The starting design is a nanobody that rests all three of its binding loops against a largely helical patch of its target, a DUF4224 domain-containing protein from Betaproteobacteria. Every structure and outcome described here is a model's prediction, and none comes from an experiment.

Target sequence: MNPTLTASELEAITGYRTPSRQLQTLHDRGFTRAYRNRLGEVVLERPHYDAVCRGEYARTNQTRPTVNTTFLRRAA

Starting nanobody: QVQLVESGGGLVQPGRSLRLSCAASGYGFSILPLAWYRQAPGKQRELVASINPDGSTYYADSVKGRFTISRDNGKNTVYLQMNSLKPEDTAVYYCNVNFNDYWGQGTQVTVSS

In silico complex, binder last:
């Protein structure tokens, strides 16, 4: 059981291995509880990840009238 | 990076069914939230259905009860089963990773008598 995302999962969702890039990407996507621990490793709790993916915060507003509202954020 | 390839579109009569497939390549398919979008001519692209890594789903009101999204992590594939098709379902259908900028090429669905 992994209460936090693994290193390979973090690389898959962010596209980066570098902790500073991973954290920036996660914060840009609304994973506001992601942080770096004392060892400099990114920590993202699985319940938080699942909640953001369910659209409890950001994605529920995709029906607002804008061009390409389904592309609200880009991953880098 | 994940590459997405849609298939399964076609021309069908109203009331019939189609199953769309989206095959993904790349790392970490099972942790990715996936979605189907559609775009009709002259309209904005709209979210049709999504499925999260934990299995939770979302459906647009216009397709609830008729469409079903599912995923097979062993095959790196997400599906859209479309039943009771109506002319207003005519569109190009795209699959995407919901928080990443990965898009398939799209597959045309035309519902017409």
């Amino acid at each position: 059981m992994n209460p936090t995302l693994t290193a390979s999962e973090l690389e898959a969702i962010t596209g980066y291995r570098t902790p500073s890039r991973q954290l920036q990407t996660l914060h840009d996507r609304g994973f506001t509880r992601a942080y770096r621990n004392r060892l400099g490793e990114v920590v993202l709790e699985r319940p938080h990840y699942d909640a953001v993916c369910r659209g409890e915060y950001a994605r529920t507003n995709q029906t607002r009238p804008t061009v390409n509202t389904t592309f609200l954020r880009r991953a880098a | 990076q994940v590459q997405l390839v849609e298939s399964g579109g076609g021309l069908v009569q109203p009331g019939r069914s189609l199953r769309l497939s989206c095959a993904a390549s790349g790392y970490g398919f099972s942790i990715l939230p996936l979605a189907w979008y559609r775009q009709a001519p002259g309209k904005q692209r709209e979210l049709v259905a999504s499925i999260n890594p934990d299995g939770s789903t979302y459906y647009a009101d216009s397709v609830k009860g008729r469409f079903t999204i599912s995923r097979d992590n062993g095959k790196n594939t997400v599906y859209l089963q479309m039943n009771s098709l109506k002319p207003e379902d005519t569109a190009v259908y795209y699959c995407n990773v919901n928080f990443n900028d990965y898009w398939g090429q799209g597959t045309q669905v035309t519902v017409s008598s």

Residues are numbered sequentially along each chain, not by an antibody scheme, and belong to the nanobody unless marked as the target's. From CDR1, Ile31 and Leu32 lean on target Ile13. From CDR2, Asn52, Asp54 and Ser56 face the helix carrying target Asp50, Cys53 and Arg54. From CDR3, Phe99 lies against target Arg29, Tyr49 and Cys53, and Asp101 meets target Arg74. This design is the initial running best, and each variant is built on the running best of the moment.

The first variant puts serine in place of Asn52 and tyrosine in place of Phe99, both of which touch target Cys53. Grafting them onto the running best leaves its predicted grip about the same, so neither is kept. The nanobody shifts: Ser52 makes only glancing contact, while Tyr99 lies against target Cys53, Glu56 and Tyr57 and hydrogen-bonds to the Cys53 backbone. Gains and losses may cancel.

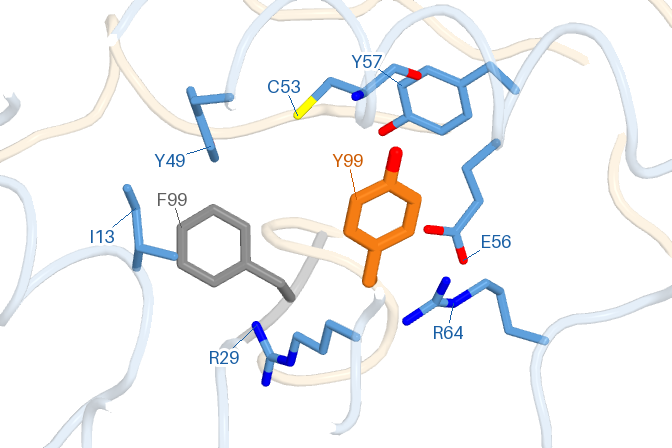
Tyrosine in place of Phe99 near target Cys53, Glu56 and Tyr57, with the old side chain gray, the new one orange and target residues blue. In every panel, a dashed line is a polar contact in that particular model; a bond that most other predictions lack is treated as absent in the text.

Next come leucine in place of Gly28 and phenylalanine in place of Pro53, residues that graze target Ala12 and Tyr49, respectively. The model places this pair below the running best and finds no reliable pose. Both mutations add bulk and alter loop flexibility, and their effects cannot be separated.

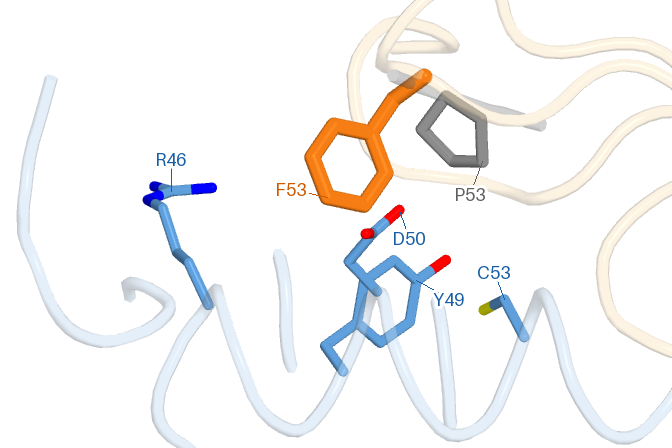
Phenylalanine in place of Pro53, with target Arg46, Tyr49, Asp50 and Cys53.

With valine in place of Phe99, the ring lying against target Arg29, Tyr49 and Cys53 gives way to a short branched side chain. Binding probably deteriorates in the model, and the pose becomes uncertain. Valine may lack the reach of an aromatic ring.

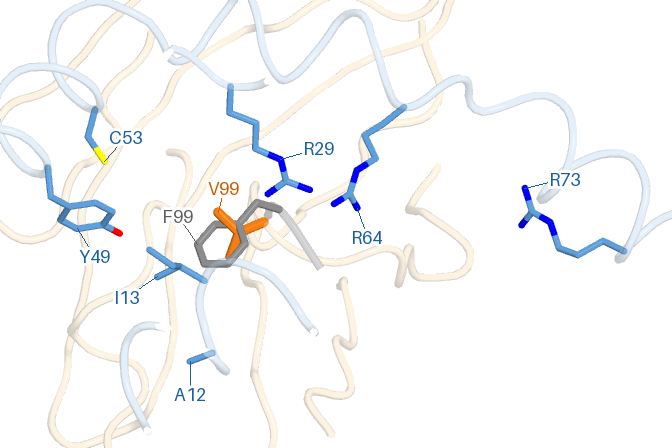
Valine in place of Phe99, with target Arg29, Tyr49 and Cys53.

Aspartate in place of Asn52, the neighbor of target Cys53, changes charge while preserving shape. It appears to impair predicted binding severely, leaving no dependable pose. A likely reason is repulsion from nearby target Asp50.

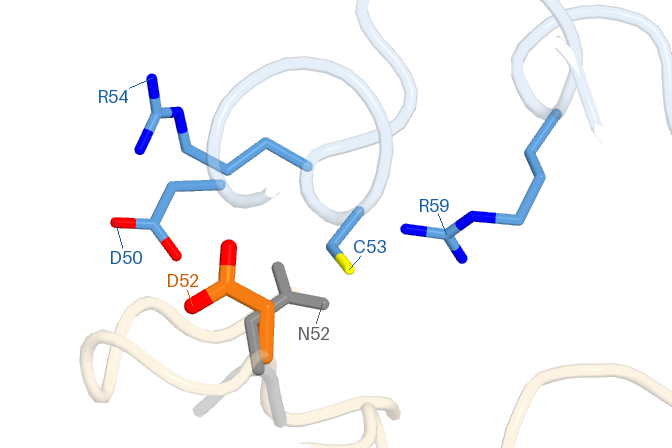
Aspartate in place of Asn52, overlaid on the earlier pose beside target Asp50, Cys53 and Arg54.

Another variant combines threonine in place of Leu32, asparagine in place of Ser50 and valine in place of Phe99. Leu32 touches target Ile13, Ser50 has no steady partner, and Phe99 sits against target Tyr49 and Cys53. The computed grip loosens sharply, with no settled pose. Valine is already unfavorable alone, and losing leucine's hydrophobic contact may compound that.

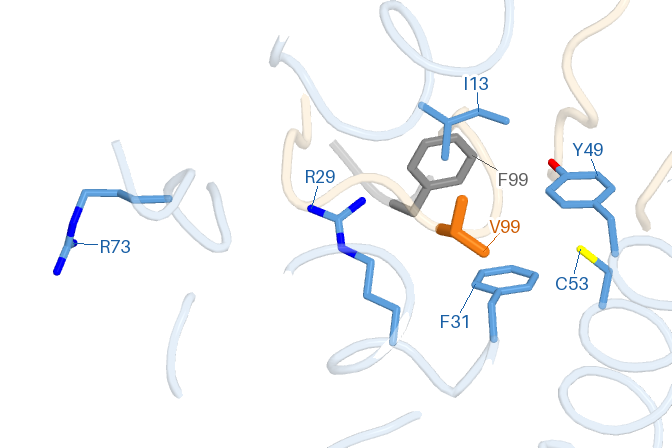
Valine in place of Phe99, with target Ile13, Arg29, Tyr49 and Cys53.

Arginine in place of Asp54 reverses a charge that lies close to target Asp50 and forms a salt bridge with target Arg54. The prediction falls below the running best, without a trustworthy pose. The swap may simply trade one repulsion for another.

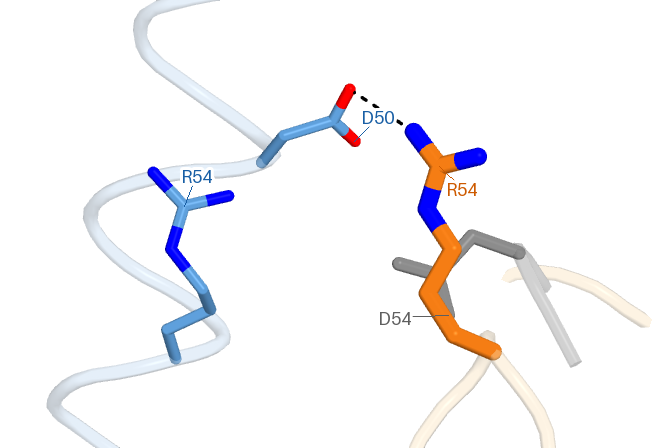
Arginine in place of Asp54, with target Asp50 and Arg54.

Leucine in place of Pro33 alters a CDR1 residue that just brushes target Tyr49 and Cys53. Modelled binding probably weakens, and no clear pose emerges. Proline's rigidity may help shape the loop, or leucine may be too large.

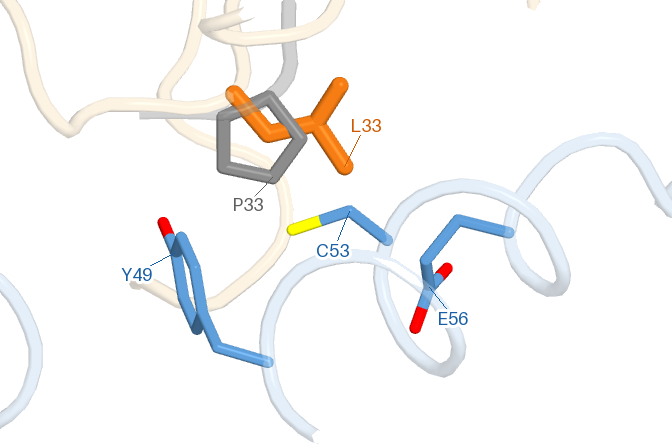
Leucine in place of Pro33, with target Tyr49, Cys53 and Glu56.

Aspartate in place of Asn98 adds a charge at a CDR3 position with no steady target contact. It appears to harm predicted binding greatly, and the model cannot place the nanobody reliably. The contacts do not explain this.

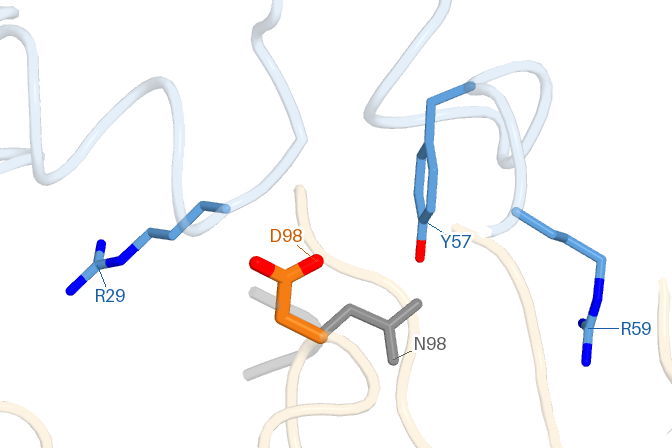
Aspartate in place of Asn98, with target Arg29, Tyr57 and Arg59.

Tyrosine now goes in place of both Asp54, the partner of target Arg54, and Asn100, which skims target Ala12, Ile13 and Arg29. The predicted grip loosens and the pose is unresolved. The salt bridge is gone, and either ring could be hard to accommodate.

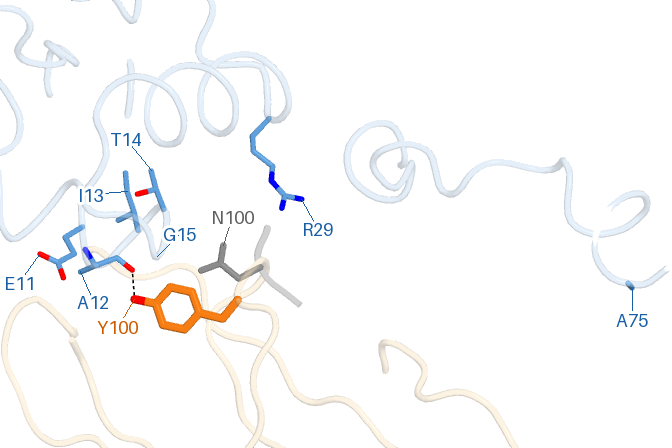
Tyrosine in place of Asn100, with target Ala12, Ile13 and Arg29.

The next variant has methionine in place of Asn52, proline in place of Ser56 and aspartate in place of Asn98. Asn52 touches target Cys53, Ser56 touches target Arg54, and Asn98 has no regular partner. The model puts it far below the running best, with no firm pose. Asp98 does comparable harm alone, so little can be learned about the other two.

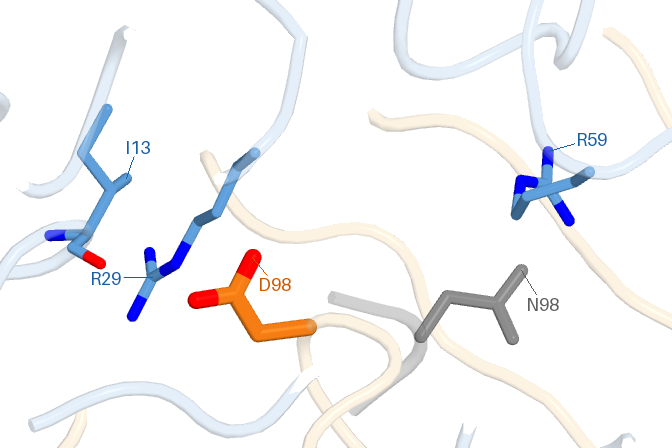
Aspartate in place of Asn98, overlaid on the earlier pose with target Ile13, Arg29 and Arg59.

In CDR1, serine goes in place of Gly28, at the edge of target Ala12, and leucine in place of Ile31, which nestles against target Glu9, Ile13 and Tyr49. Predicted binding deteriorates steeply, and the pose is lost. The site may need isoleucine's particular branching, though the loop may also miss its glycine.

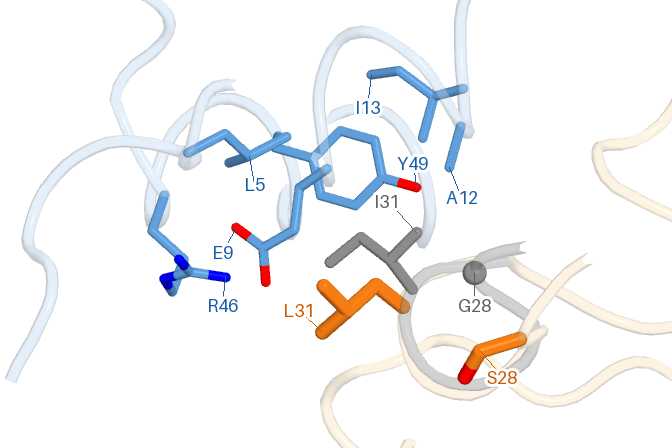
Leucine in place of Ile31 and serine in place of Gly28, overlaid on the earlier pose with target Glu9, Ala12, Ile13 and Tyr49.

In CDR2, serine goes in place of Asp54, between target Asp50 and Arg54, and glutamine in place of Tyr58, which has no steady contact. The pair appears to improve predicted binding and becomes the running best. Gln58 hydrogen-bonds to the backbone of target Arg54 and Ala58 and rests on target Tyr57, while Ser54 removes the like charge beside target Asp50. The pose also shifts, and Asp101 gains a salt bridge to target Arg29. Either mutation, or both, could be responsible.

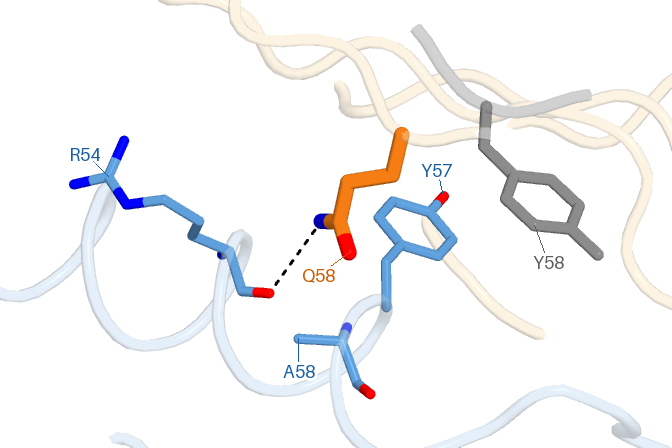
Glutamine in place of Tyr58, with target Arg54, Tyr57 and Ala58.

Aspartate in place of Ile31 changes the side chain held by target Glu9, Ile13 and Tyr49. The modelled grip loosens drastically, with no credible pose. A negative charge probably suits neither the hydrophobic contacts nor the neighboring glutamate.

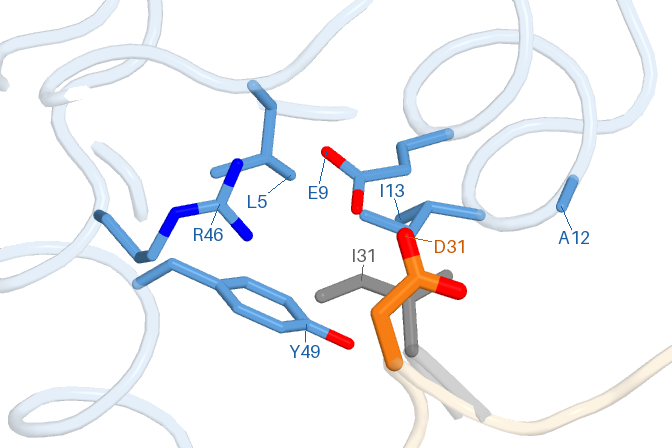
Aspartate in place of Ile31, overlaid on the earlier pose with target Glu9, Ile13 and Tyr49.

Leucine in place of Ile31, at that same site, is now paired with tyrosine in place of Gln58, which bonds to the target backbone. The prediction lands far below the running best, again without a reliable pose. Tyrosine gives up glutamine's hydrogen bonds. Both Leu31 variants fare badly, which casts suspicion on leucine without isolating it.

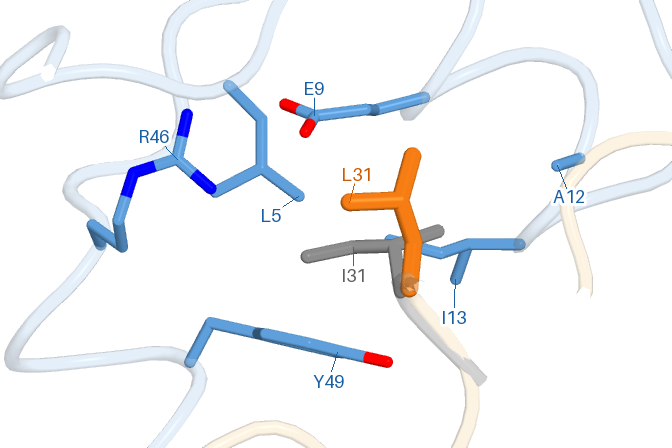
Leucine in place of Ile31, overlaid on the earlier pose with target Leu5, Glu9, Ile13 and Tyr49.

Then come histidine in place of Tyr27, phenylalanine in place of Pro53 and asparagine in place of Ser56. Tyr27 touches target Glu11 and Ala12, Pro53 touches target Tyr49, and Ser56 now only grazes target Arg54. Modelled binding improves greatly, and all three carry forward. Phe53 covers target Tyr49 and Asp50, Asn56 settles against target Arg54, and His27 makes less contact than tyrosine did. Fuller CDR2 packing may explain the gain, although the credit cannot be divided. Phe53's earlier setback may reflect its Leu28 partner or the earlier pose.

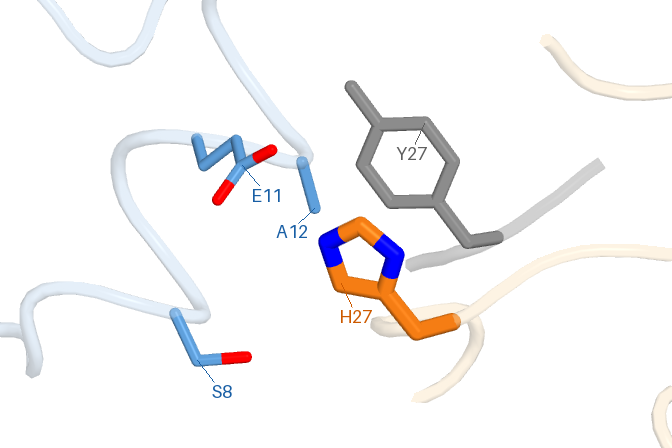
Histidine in place of Tyr27, with target Ser8, Glu11 and Ala12.

The following variant has proline in place of Leu32, methionine in place of Gln58 and tyrosine in place of Asn98. Leu32 lies on target Ala12 and Ile13, Gln58 bonds to the backbone of target Arg54 and Ala58, and Asn98 now bonds to that of target Ile13. Predicted binding appears badly impaired, and no pose is convincing. Three contacts are disturbed at once, so no single cause stands out.

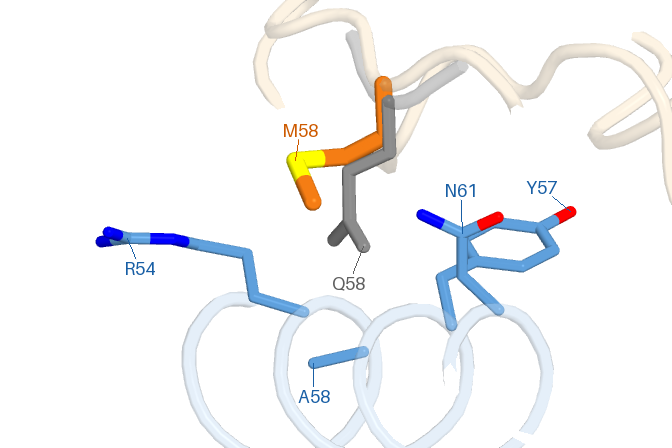
Methionine in place of Gln58, overlaid on the earlier pose with target Arg54, Tyr57 and Ala58.

Glycine in place of Ser50, which rests on target Tyr57, comes with glutamine in place of Ile51, which has no steady target contact. The computed grip loosens a great deal. Gln51 gains a backbone hydrogen bond to target Tyr57, but Gly50 hardly reaches that ring, Gln58 loses its bond to target Arg54, and Leu47 leaves target Thr60. Ile51 may support the loop from within.

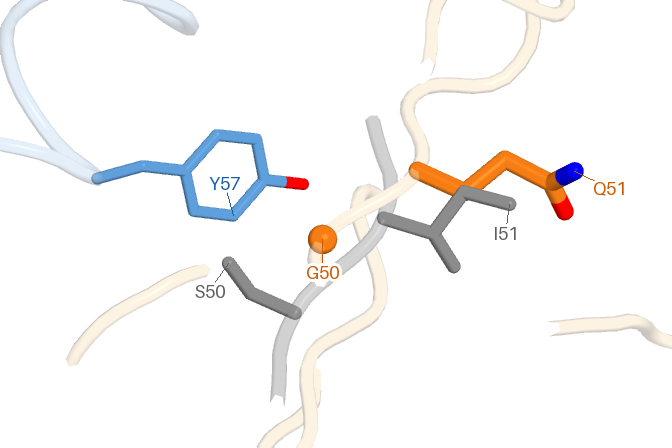
Glycine in place of Ser50 and glutamine in place of Ile51, with target Tyr57.

Valine in place of Asn52 replaces a residue that by now hydrogen-bonds to target Asp50. The model places it above the running best, and it is kept. Val52 fits against target Cys53, Arg54 and Tyr57, Ser54 picks up a backbone bond to target Asp50, and Leu47 reaches target Tyr57. Phe53 leaves target Tyr49 and Asp50, and Leu34 loses a backbone bond to target Tyr57. Compact hydrophobic packing seems to outweigh those losses.

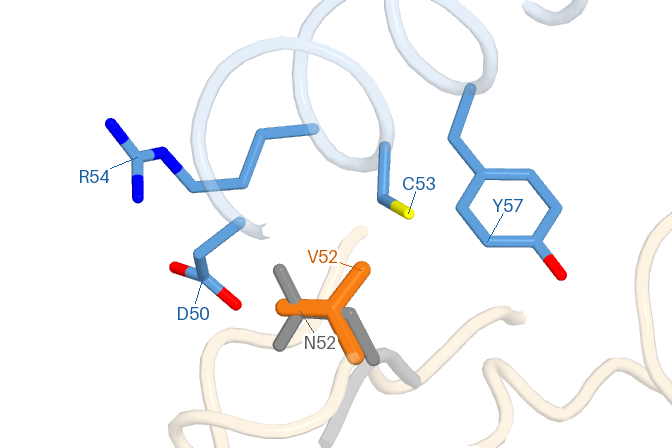
Valine in place of Asn52, with target Asp50, Cys53, Arg54 and Tyr57.

Proline in place of Ser50, isoleucine in place of Tyr59 and tyrosine in place of Phe99 arrive together. Ser50 rests on target Tyr57, Tyr59 bonds through its backbone to target Asn61, and Phe99 lies against target Cys53, Glu56 and Tyr57. Predicted binding deteriorates sharply. Pro50 keeps its contact, but the pose shifts, Ile59 has no steady partner, Tyr99 makes only light contact, and Asp101 loses its salt bridge to target Arg29. Tyr99 was tolerated in an earlier combination, so it cannot simply be blamed.

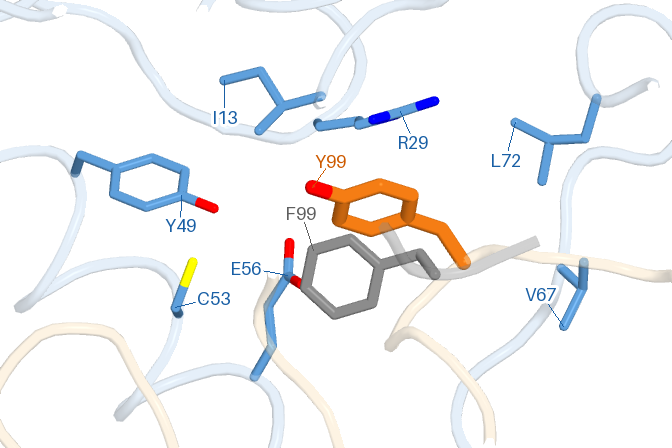
Tyrosine in place of Phe99, with target Ile13, Arg29, Cys53 and Glu56.

The best design overall is the Val52 variant, which also carries His27, Phe53, Ser54, Asn56 and Gln58. It is predicted to bind far better than the start, and the model is confident of its interface.

Final nanobody: QVQLVESGGGLVQPGRSLRLSCAASGHGFSILPLAWYRQAPGKQRELVASIVFSGNTQYADSVKGRFTISRDNGKNTVYLQMNSLKPEDTAVYYCNVNFNDYWGQGTQVTVSS

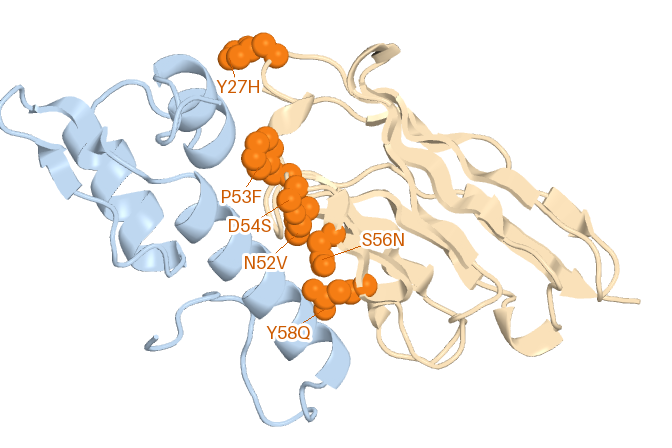
The whole final complex, with the target pale blue, the nanobody pale orange and side chains that differ from the start as orange spheres.

For this target, the predictions favor two well-packed patches. In one, Ile31 and Leu32 cover target Ile13 and its neighbors, with isoleucine the preferred shape at 31. In the other, Pro33, compact Val52 and aromatic Phe99 meet target Cys53 and Tyr57, with Ala35, Ser50 and framework Leu47 also against that tyrosine. At the edge, Phe53 ends up on target Met1 and Arg46.

Around those patches, the predictions favor neutral polar side chains: Ser54 bonding to target Asp50, Asn56 against target Arg54, and Gln58 and Asn98 bonding to the target backbone. Asp101 supplies a salt bridge to target Arg29. On their own, aspartate at 31, 52 or 98, arginine at 54, leucine at 33 and valine at 99 are all predicted to weaken binding. Changes at 28, 32, 50, 51 and 59 also call for caution, though those are seen only in combination.